The surface covered by this binder lay mostly across the strands of a small MoaD/ThiS family protein from the Terrabacteria group. It was a patch of hydrophobic side chains with charged residues around its rim and the C-terminal tail alongside. The binder was an 89-residue miniprotein.

Target sequence: MTSIELRLPSMLASAAGGSTRIRVTGETARQALDDAFARHPLLRTHLLDEEGHVREHVHLFLNEDDIRERLAAELHEGDQLVVLQQMSGGRS

Starting binder: GKKLRGEVWAIDPETDEEVNLGFRYDPDTKEVKIWVEDGEEINEDDVFELYIVFIDENGKRRVVKVSKVRLKDAPKEIREAVEEFLKEQ

Predicted complex (target, then binder):
């Protein structure tokens, strides 16, 4: 089990208890996300669709690696999960 | 030539506030243009952590993180990231 930081967009802070940085624990990115969702269920709705895939306008990085298709990626000490969310009104 | 489009997330490292920027890279002129959403005001001298995100012609997403970058230097960092990717092709 590895404890790492999950960094969230500021607009999701209210869904995460008012913080943009929370500690999450898991052996993989999926497990760490599930740890976050267990404590903050609304985050799951914002980040994953009903089939459990990362939503189209959500970016998920483990450090600098895009892992939206690799949630089984292993976690290591010092890693950071970063969530970015495209805001409405941007150009596509 | 085809212009490459992408996004940049500029995150204030002290507050975690973020600004989403669009960018366009012109391979013929090497020019990068950036823009912000309406209502966003950013000081070009402010320092950010940048996540430069773009998708190639095959749909592969590329990301480059650059720390401690002034906004006015973002076009240069974007150009370098895009050109490094193009060399790998």
């Amino acid at each position: 089990m590895t404890s790492i930081e999950l960094r969230l967009p500021s607009m999701l802070a209210s869904a995460a208890g008012g913080s943009t940085r929370i500690r999450v624990t898991g052996e993989t990115a999926r497990q760490a996300l599930d740890d976050a969702f267990a404590r903050h269920p609304l985050l799951r709705t914002h980040l994953l669709d009903e089939e459990g895939h990362v939503r189209e306008h959500v970016h998920l990085f483990l450090n600098e690696d895009d892992i939206r298709e690799r949630l089984a990626a292993e976690l290591h000490e010092g890693d950071q999960l970063v969530v970015l969310q495209q805001m409405s009104g941007g150009r596509s | 030539g085809k212009k490459l489009r992408g996004e940049v997330w500029a995150i204030d490292p002290e507050t975690d506030e973020e600004v989403n920027l669009g960018f366009r890279y012109d391979p013929d002129t090497k020019e990068v243009k950036i823009w912000v959403e309406d209502g966003e005001e950013i000081n070009e001298d402010d320092v950010f952590e940048l996540y430069i995100v773009f998708i190639d012609e095959n749909g592969k997403r590329r990301v480059v993180k650059v720390s401690k970058v002034r906004l006015k230097d973002a076009p240069k960092e974007i150009r370098e990231a895009v050109e490094e990717f193009l060399k790998e092709q």

All structures and binding effects described here were computed, not measured. Each variant was compared with the parent, the best design up to that point, and every substitution was made in the binder.

At the start, the binder's Trp9, Tyr51 and Val63 covered the target's His59, Phe61, Val82 and Leu84. Around them, the binder's Asp16 and Glu49 formed salt bridges with target arginines, and its Arg61 paired with the target's Asp66.

Adding E17L and E37Q was predicted to make no real difference to binding. The two glutamates had only grazed the target's Ser10 and Ser88, and neither replacement made a lasting contact. Such peripheral positions probably had little to lose, and the parent stayed.

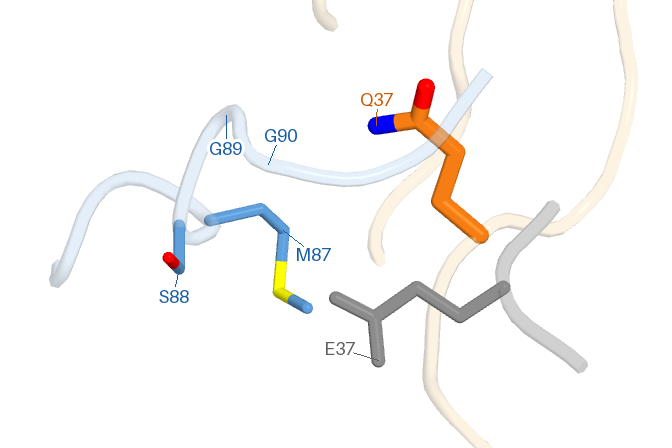
E37Q near the target's Met87 and Ser88, with the old side chain gray, the new one orange and target residues blue. The close-ups each come from a single predicted structure, whose polar contacts are dashed; a bond that most other predictions lack is treated as absent in the text.

After E37Y and E49K, the predicted affinity was lower, and the binder could not be placed with confidence. Its Glu49 had formed a salt bridge with the target's Arg7, so a lysine there would plausibly be repelled. The tyrosine in the binder's loop may also have contributed.

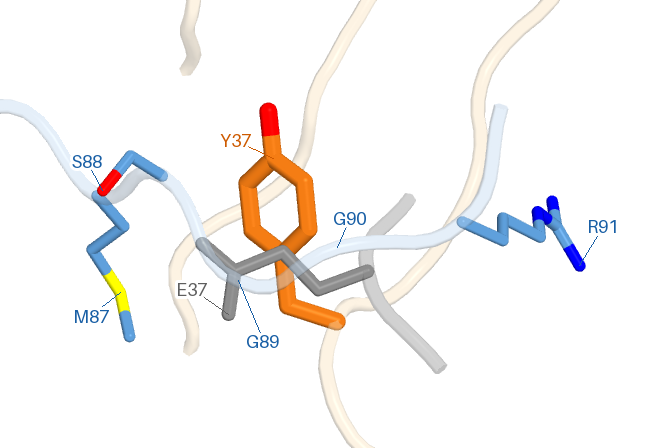
E37Y beside the target's tail, from Met87 to Arg91.

With W9F and N20Q, modelled binding improved. On the binder's first strand, Phe9 kept the tryptophan's contacts with the target's His59, Leu84 and Gln85, giving up only Gln86. On the second, where asparagine had hardly reached the tail, the longer Gln20 lay against the target's Met87 and hydrogen-bonded to its backbone. That extra reach was a likely benefit, though the two effects could not be separated. This variant became the parent.

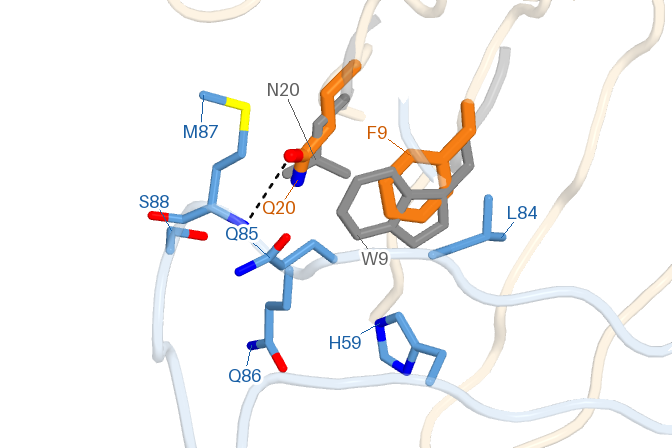
W9F and N20Q with the target's His59 and Leu84 to Ser88.

For E7Y with V53A, the computed verdict was a loss. The binder's Tyr7 held on to the target's Gln86 but lacked the glutamate's hydrogen bond to His59. Alanine at binder position 53 no longer reached the target's Phe61, as valine had. Small packing gains elsewhere apparently did not compensate.

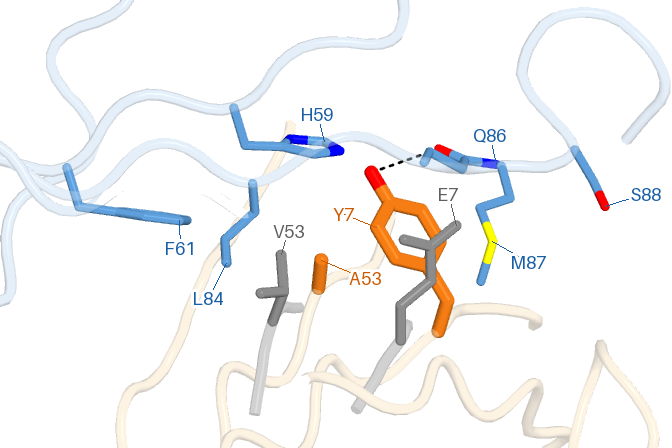
E7Y and V53A with the target's His59, Phe61 and Gln86.

Introducing R5I and E18D was expected to leave binding much as it was. The binder's Ile5 settled against the target's Arg91, while the shorter Asp18 gave up packing on the target's Pro9 and a hydrogen bond to the Ser10 backbone. These effects may have cancelled, or both may have been minor. The parent was retained.

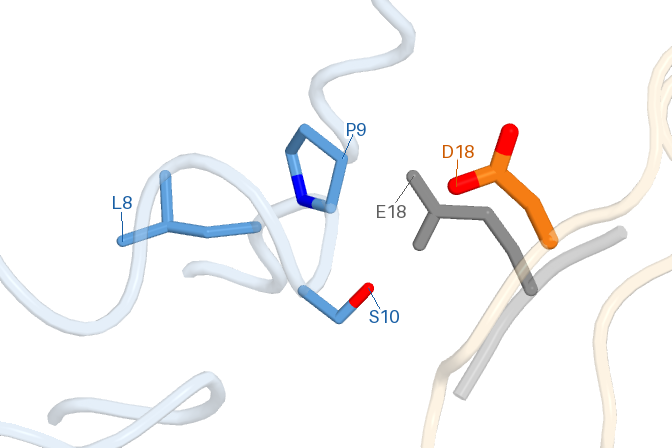
E18D next to the target's Leu8, Pro9 and Ser10.

After F9R and Y51T, the computed affinity was far lower, with no reliable binding geometry. Both of the binder's original rings had rested on the target's Leu84, and Tyr51 had also touched Val82 and hydrogen-bonded to Arg7. A charged arginine and a short, polar threonine were probably poor covers for this greasy surface.

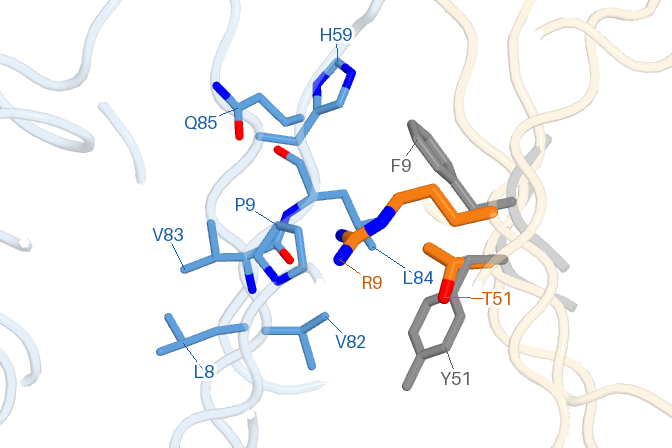
F9R and Y51T, laid onto the parent's pose, with the target's His59, Val82 and Leu84.

With F9A and R61V, predicted binding deteriorated sharply, and the binder's placement was again uncertain. Alanine removed the ring that had covered the target's His59 and Leu84. Valine replaced an arginine on the binder's sixth strand that had hydrogen-bonded to the target's His59 and Glu56 backbone and lain along Asp66. Shortening both probably stripped away too much contact around His59.

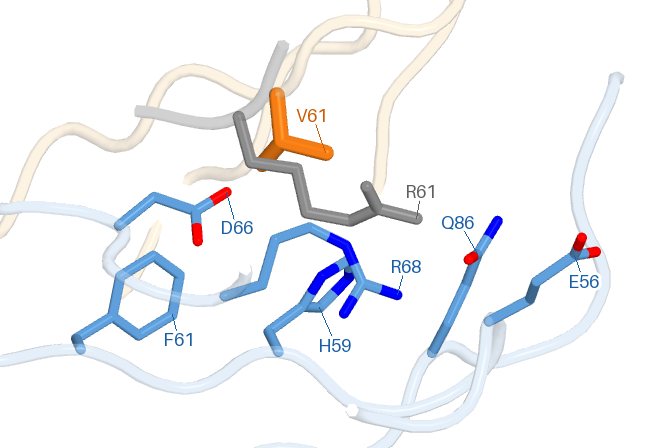
R61V among the target's Glu56, His59, Asp66 and Arg68.

D16S and R61H were evaluated together, and the prediction was a loss. The binder's Ser16 still hydrogen-bonded to the target's Thr20 but could not replace the aspartate's salt bridges with Arg7 and Arg21. The binder's His61 kept contact with the target's Asp66 but no longer reached His59. Either the missing charge pairs or the shorter reach could have been responsible.

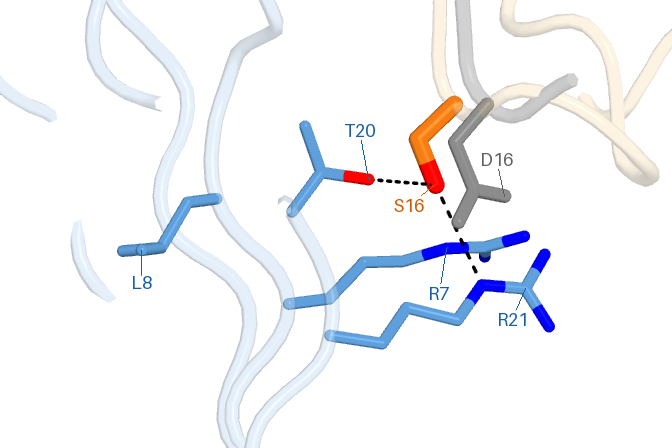
D16S facing the target's Arg7, Thr20 and Arg21.

Adding E7H and F9M was predicted to weaken binding. The binder's His7 touched the target's Gln86 but made neither of the glutamate's hydrogen bonds, to that residue or to His59. Its Met9 still covered the target's His59 and Leu84, although a flexible chain may have fitted less snugly than a flat ring.

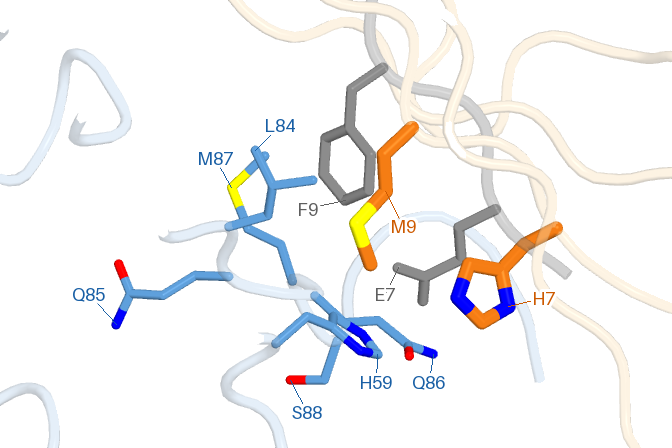
E7H and F9M with the target's His59, Leu84 and Gln86.

After Y51A and R61E, the modelled affinity was lower. The binder's Ala51 only brushed the target's Leu84, and the tyrosine's contacts with Val82 and Arg7 were gone. The binder's Glu61 still hydrogen-bonded to the target's His59, and new backbone hydrogen bonds joined the two proteins, but its negative charge sat near the target's Asp66. Lost packing and repulsion may have outweighed those bonds.

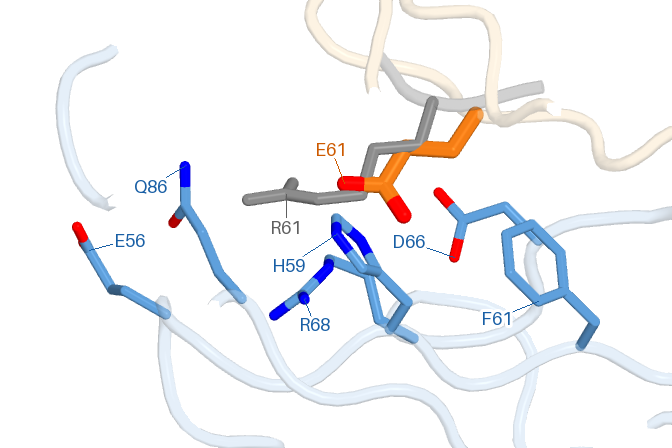
R61E with the target's His59, Phe61, Asp66 and Arg68.

With R61K and V63L, both on the sixth strand, computed binding improved. The binder's Lys61 kept the positive charge and the hydrogen bond to the target's His59, and it also lay against the target's Phe61. The binder's Leu63 extended valine's contacts to the target's Val82 and formed a backbone-to-backbone hydrogen bond with Glu64, while its Lys65 gained a hydrogen bond to the target's Gln80. The strand seemed better seated, and both substitutions were carried forward.

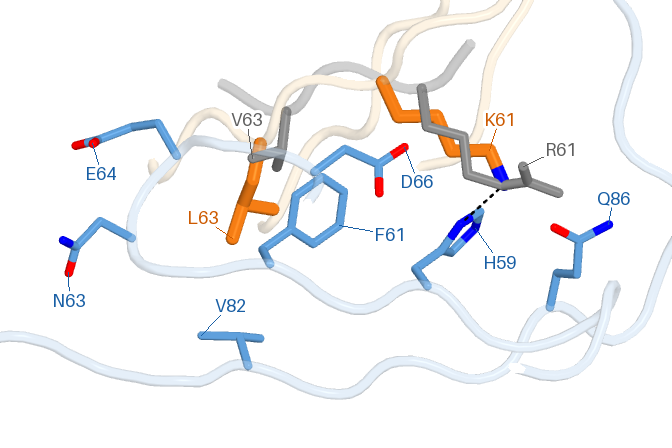
R61K and V63L with the target's His59, Phe61, Glu64, Asp66 and Val82.

For E7N with D38I, the predicted verdict was neutral. The binder's Asn7 hydrogen-bonded to the target's Gln86 in place of His59, suggesting that this position could do without a charge. Its Ile38 touched the target's Met87 and Ser88, which aspartate had scarcely done, but the pair brought no net benefit and was not kept.

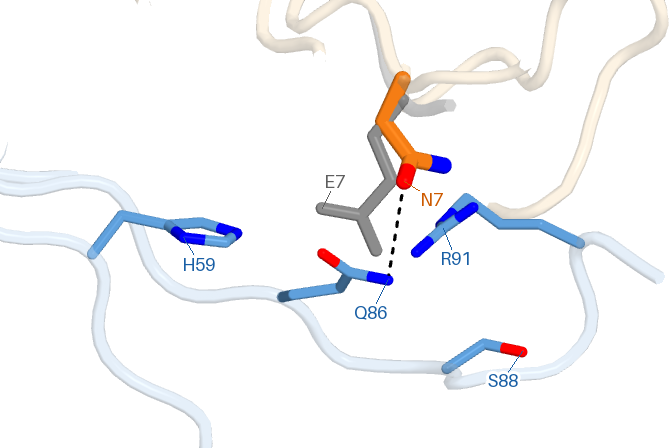
E7N between the target's His59 and Gln86.

Introducing I11D and Q20Y was expected to make binding much weaker. The binder's Ile11 had only skimmed the target's Arg7, and aspartate found no stable partner. Its Tyr20 lay on the target's Met87 without glutamine's backbone hydrogen bond. The binder also shifted, and its Asp16 lost hold of the target's Arg7 and Thr20. Which substitution caused the shift was unclear.

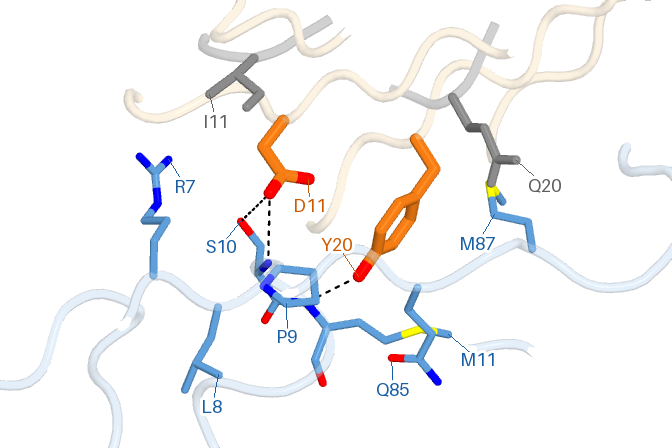
I11D and Q20Y with the target's Arg7 to Met11, Gln85 and Met87.

After Y51L and F54L, both on the fifth strand, the predicted affinity was far higher. The binder's Leu51 touched only the target's Leu84, whereas tyrosine had also reached Arg7 and Val82. Position 54 made no lasting target contact before or after. The target's Arg7 changed salt-bridge partners, from the binder's Asp16 and Glu18 to its Glu49. A smaller side chain at 51 may have allowed that, but the contacts did not explain so large a gain. This variant became the parent.

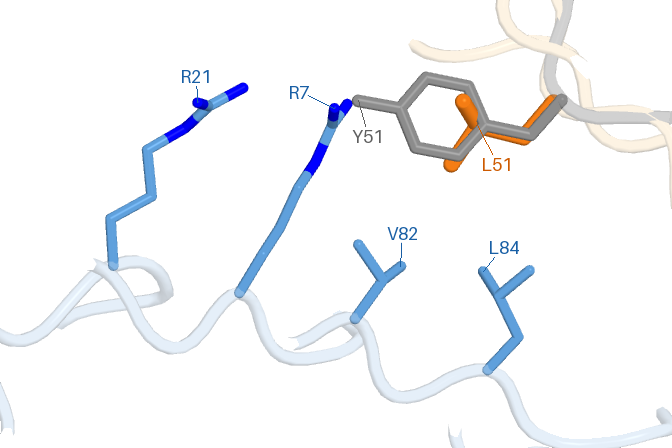
Y51L with the target's Arg7, Arg21, Val82 and Leu84.

With E37V and K61D, modelled binding deteriorated. Binder position 37 had no steady target contact in either form. The binder's Asp61 lost the lysine's contacts with the target's His59 and brought a negative charge close to Asp66, making it the likelier cause despite a new backbone hydrogen bond.

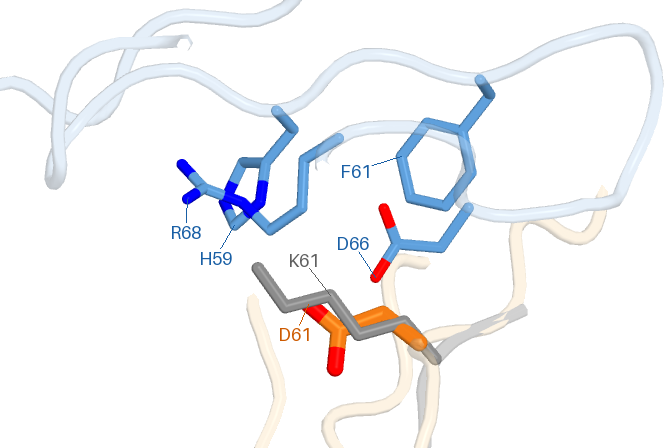
K61D with the target's His59, Phe61, Asp66 and Arg68.

K61D was also evaluated with K65R, and the computed verdict was a large loss. The binder's Asp61 again missed the target's His59 and sat near Asp66, while its Arg65 preserved the hydrogen bond to the target's Gln80. The target's Arg7 left the binder's Glu49 and returned to Asp16 and Glu18, which may have deepened the loss.

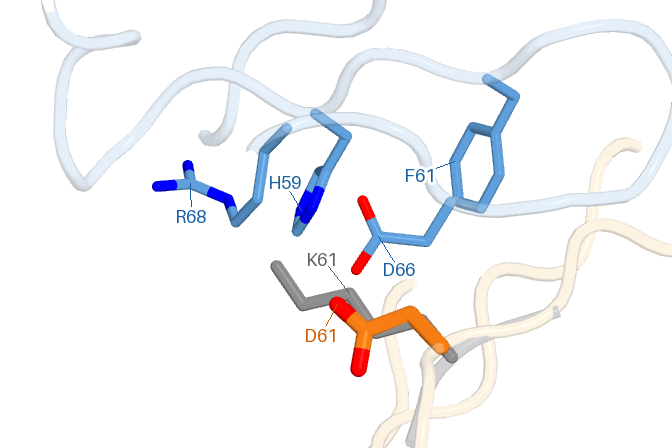
K61D beside the target's His59, Phe61 and Asp66.

Adding I11V and K65R was predicted to leave binding about the same. The binder's Val11, like isoleucine, only grazed the target's Arg7. Its Arg65 kept the hydrogen bond to the target's Gln80, touched Asn63 and formed a salt bridge with Glu64. Arginine therefore seemed tolerable here, pointing to K61D as the main problem in the previous variant. The parent stayed.

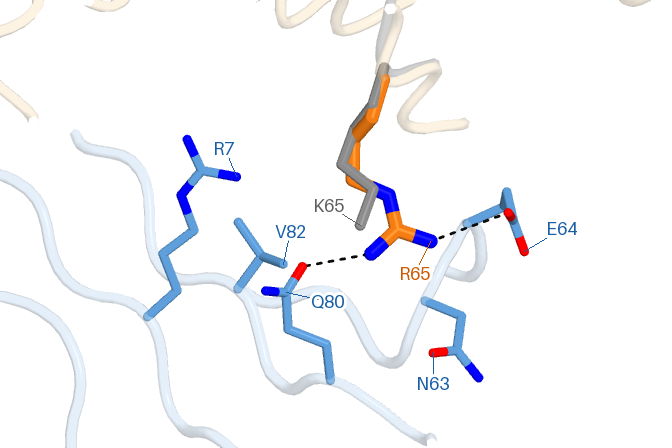
K65R with the target's Asn63, Glu64 and Gln80.

After Q20F and L63F, the computed affinity was lower. The binder's Phe20, like tyrosine earlier, touched the target's Met87 but made no hydrogen bond to its backbone. Its Phe63 kept leucine's contacts and also reached the target's Leu84, while the binder's Leu51 lost contact with that residue. The larger ring may simply have displaced a neighbour.

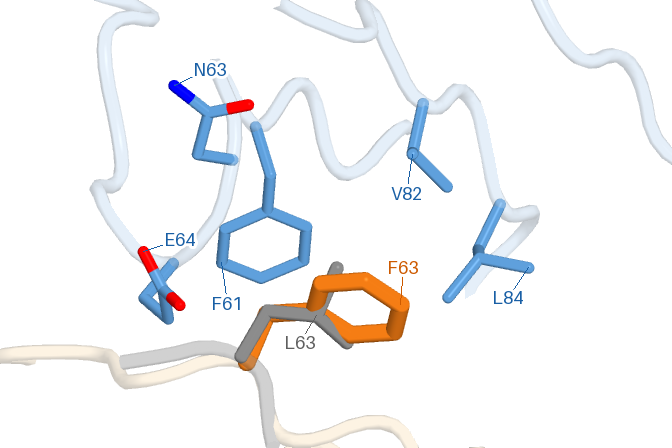
L63F with the target's Phe61, Glu64, Val82 and Leu84.

The best design overall carried W9F, N20Q, Y51L, F54L, R61K and V63L. It was predicted to bind far better than the starting binder, with a confidently modelled interface.

Final binder: GKKLRGEVFAIDPETDEEVQLGFRYDPDTKEVKIWVEDGEEINEDDVFELLIVLIDENGKKRLVKVSKVRLKDAPKEIREAVEEFLKEQ

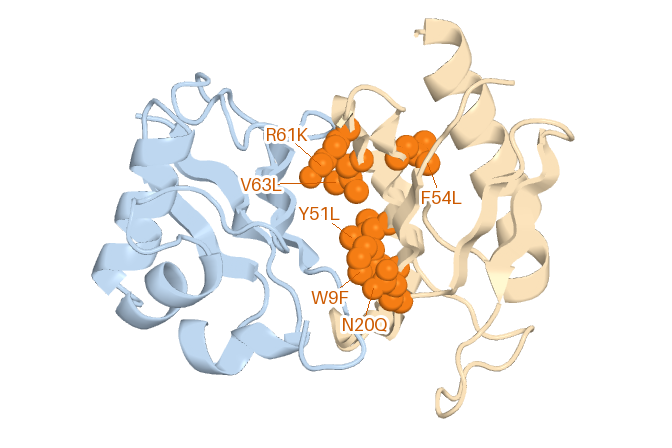
The final complex, with the target pale blue, the binder pale orange and side chains that differ from the start as orange spheres.

Since substitutions came in pairs, preferences at single positions remained inferences. The predictions favored covering the target's Phe61, Val82 and Leu84 with moderately sized hydrophobic side chains: phenylalanine at binder position 9, leucine at 51 and 63, and valine at 53. Leucine at 54 accompanied the largest gain without making steady target contact. Variants with alanine at 9, 51 or 53, arginine or methionine at 9, threonine at 51 or phenylalanine at 63 all fared worse.

Around the rim, the predictions favored matched charges and hydrogen bonds. The binder's Glu49 and Asp16 paired with the target's Arg7 and Arg21. Binder position 61 suited a long, positive side chain, best represented by lysine, reaching the target's His59 and lying along Asp66. Glutamine at binder position 20 held the backbone of the target's Met87, and glutamate or asparagine at 7 offered a hydrogen bond to the target's His59 or Gln86. The changes to avoid, on this computed evidence, were an acid at binder position 61, a positive charge at 49, loss of the acid at 16 and an aromatic ring at 7 or 20.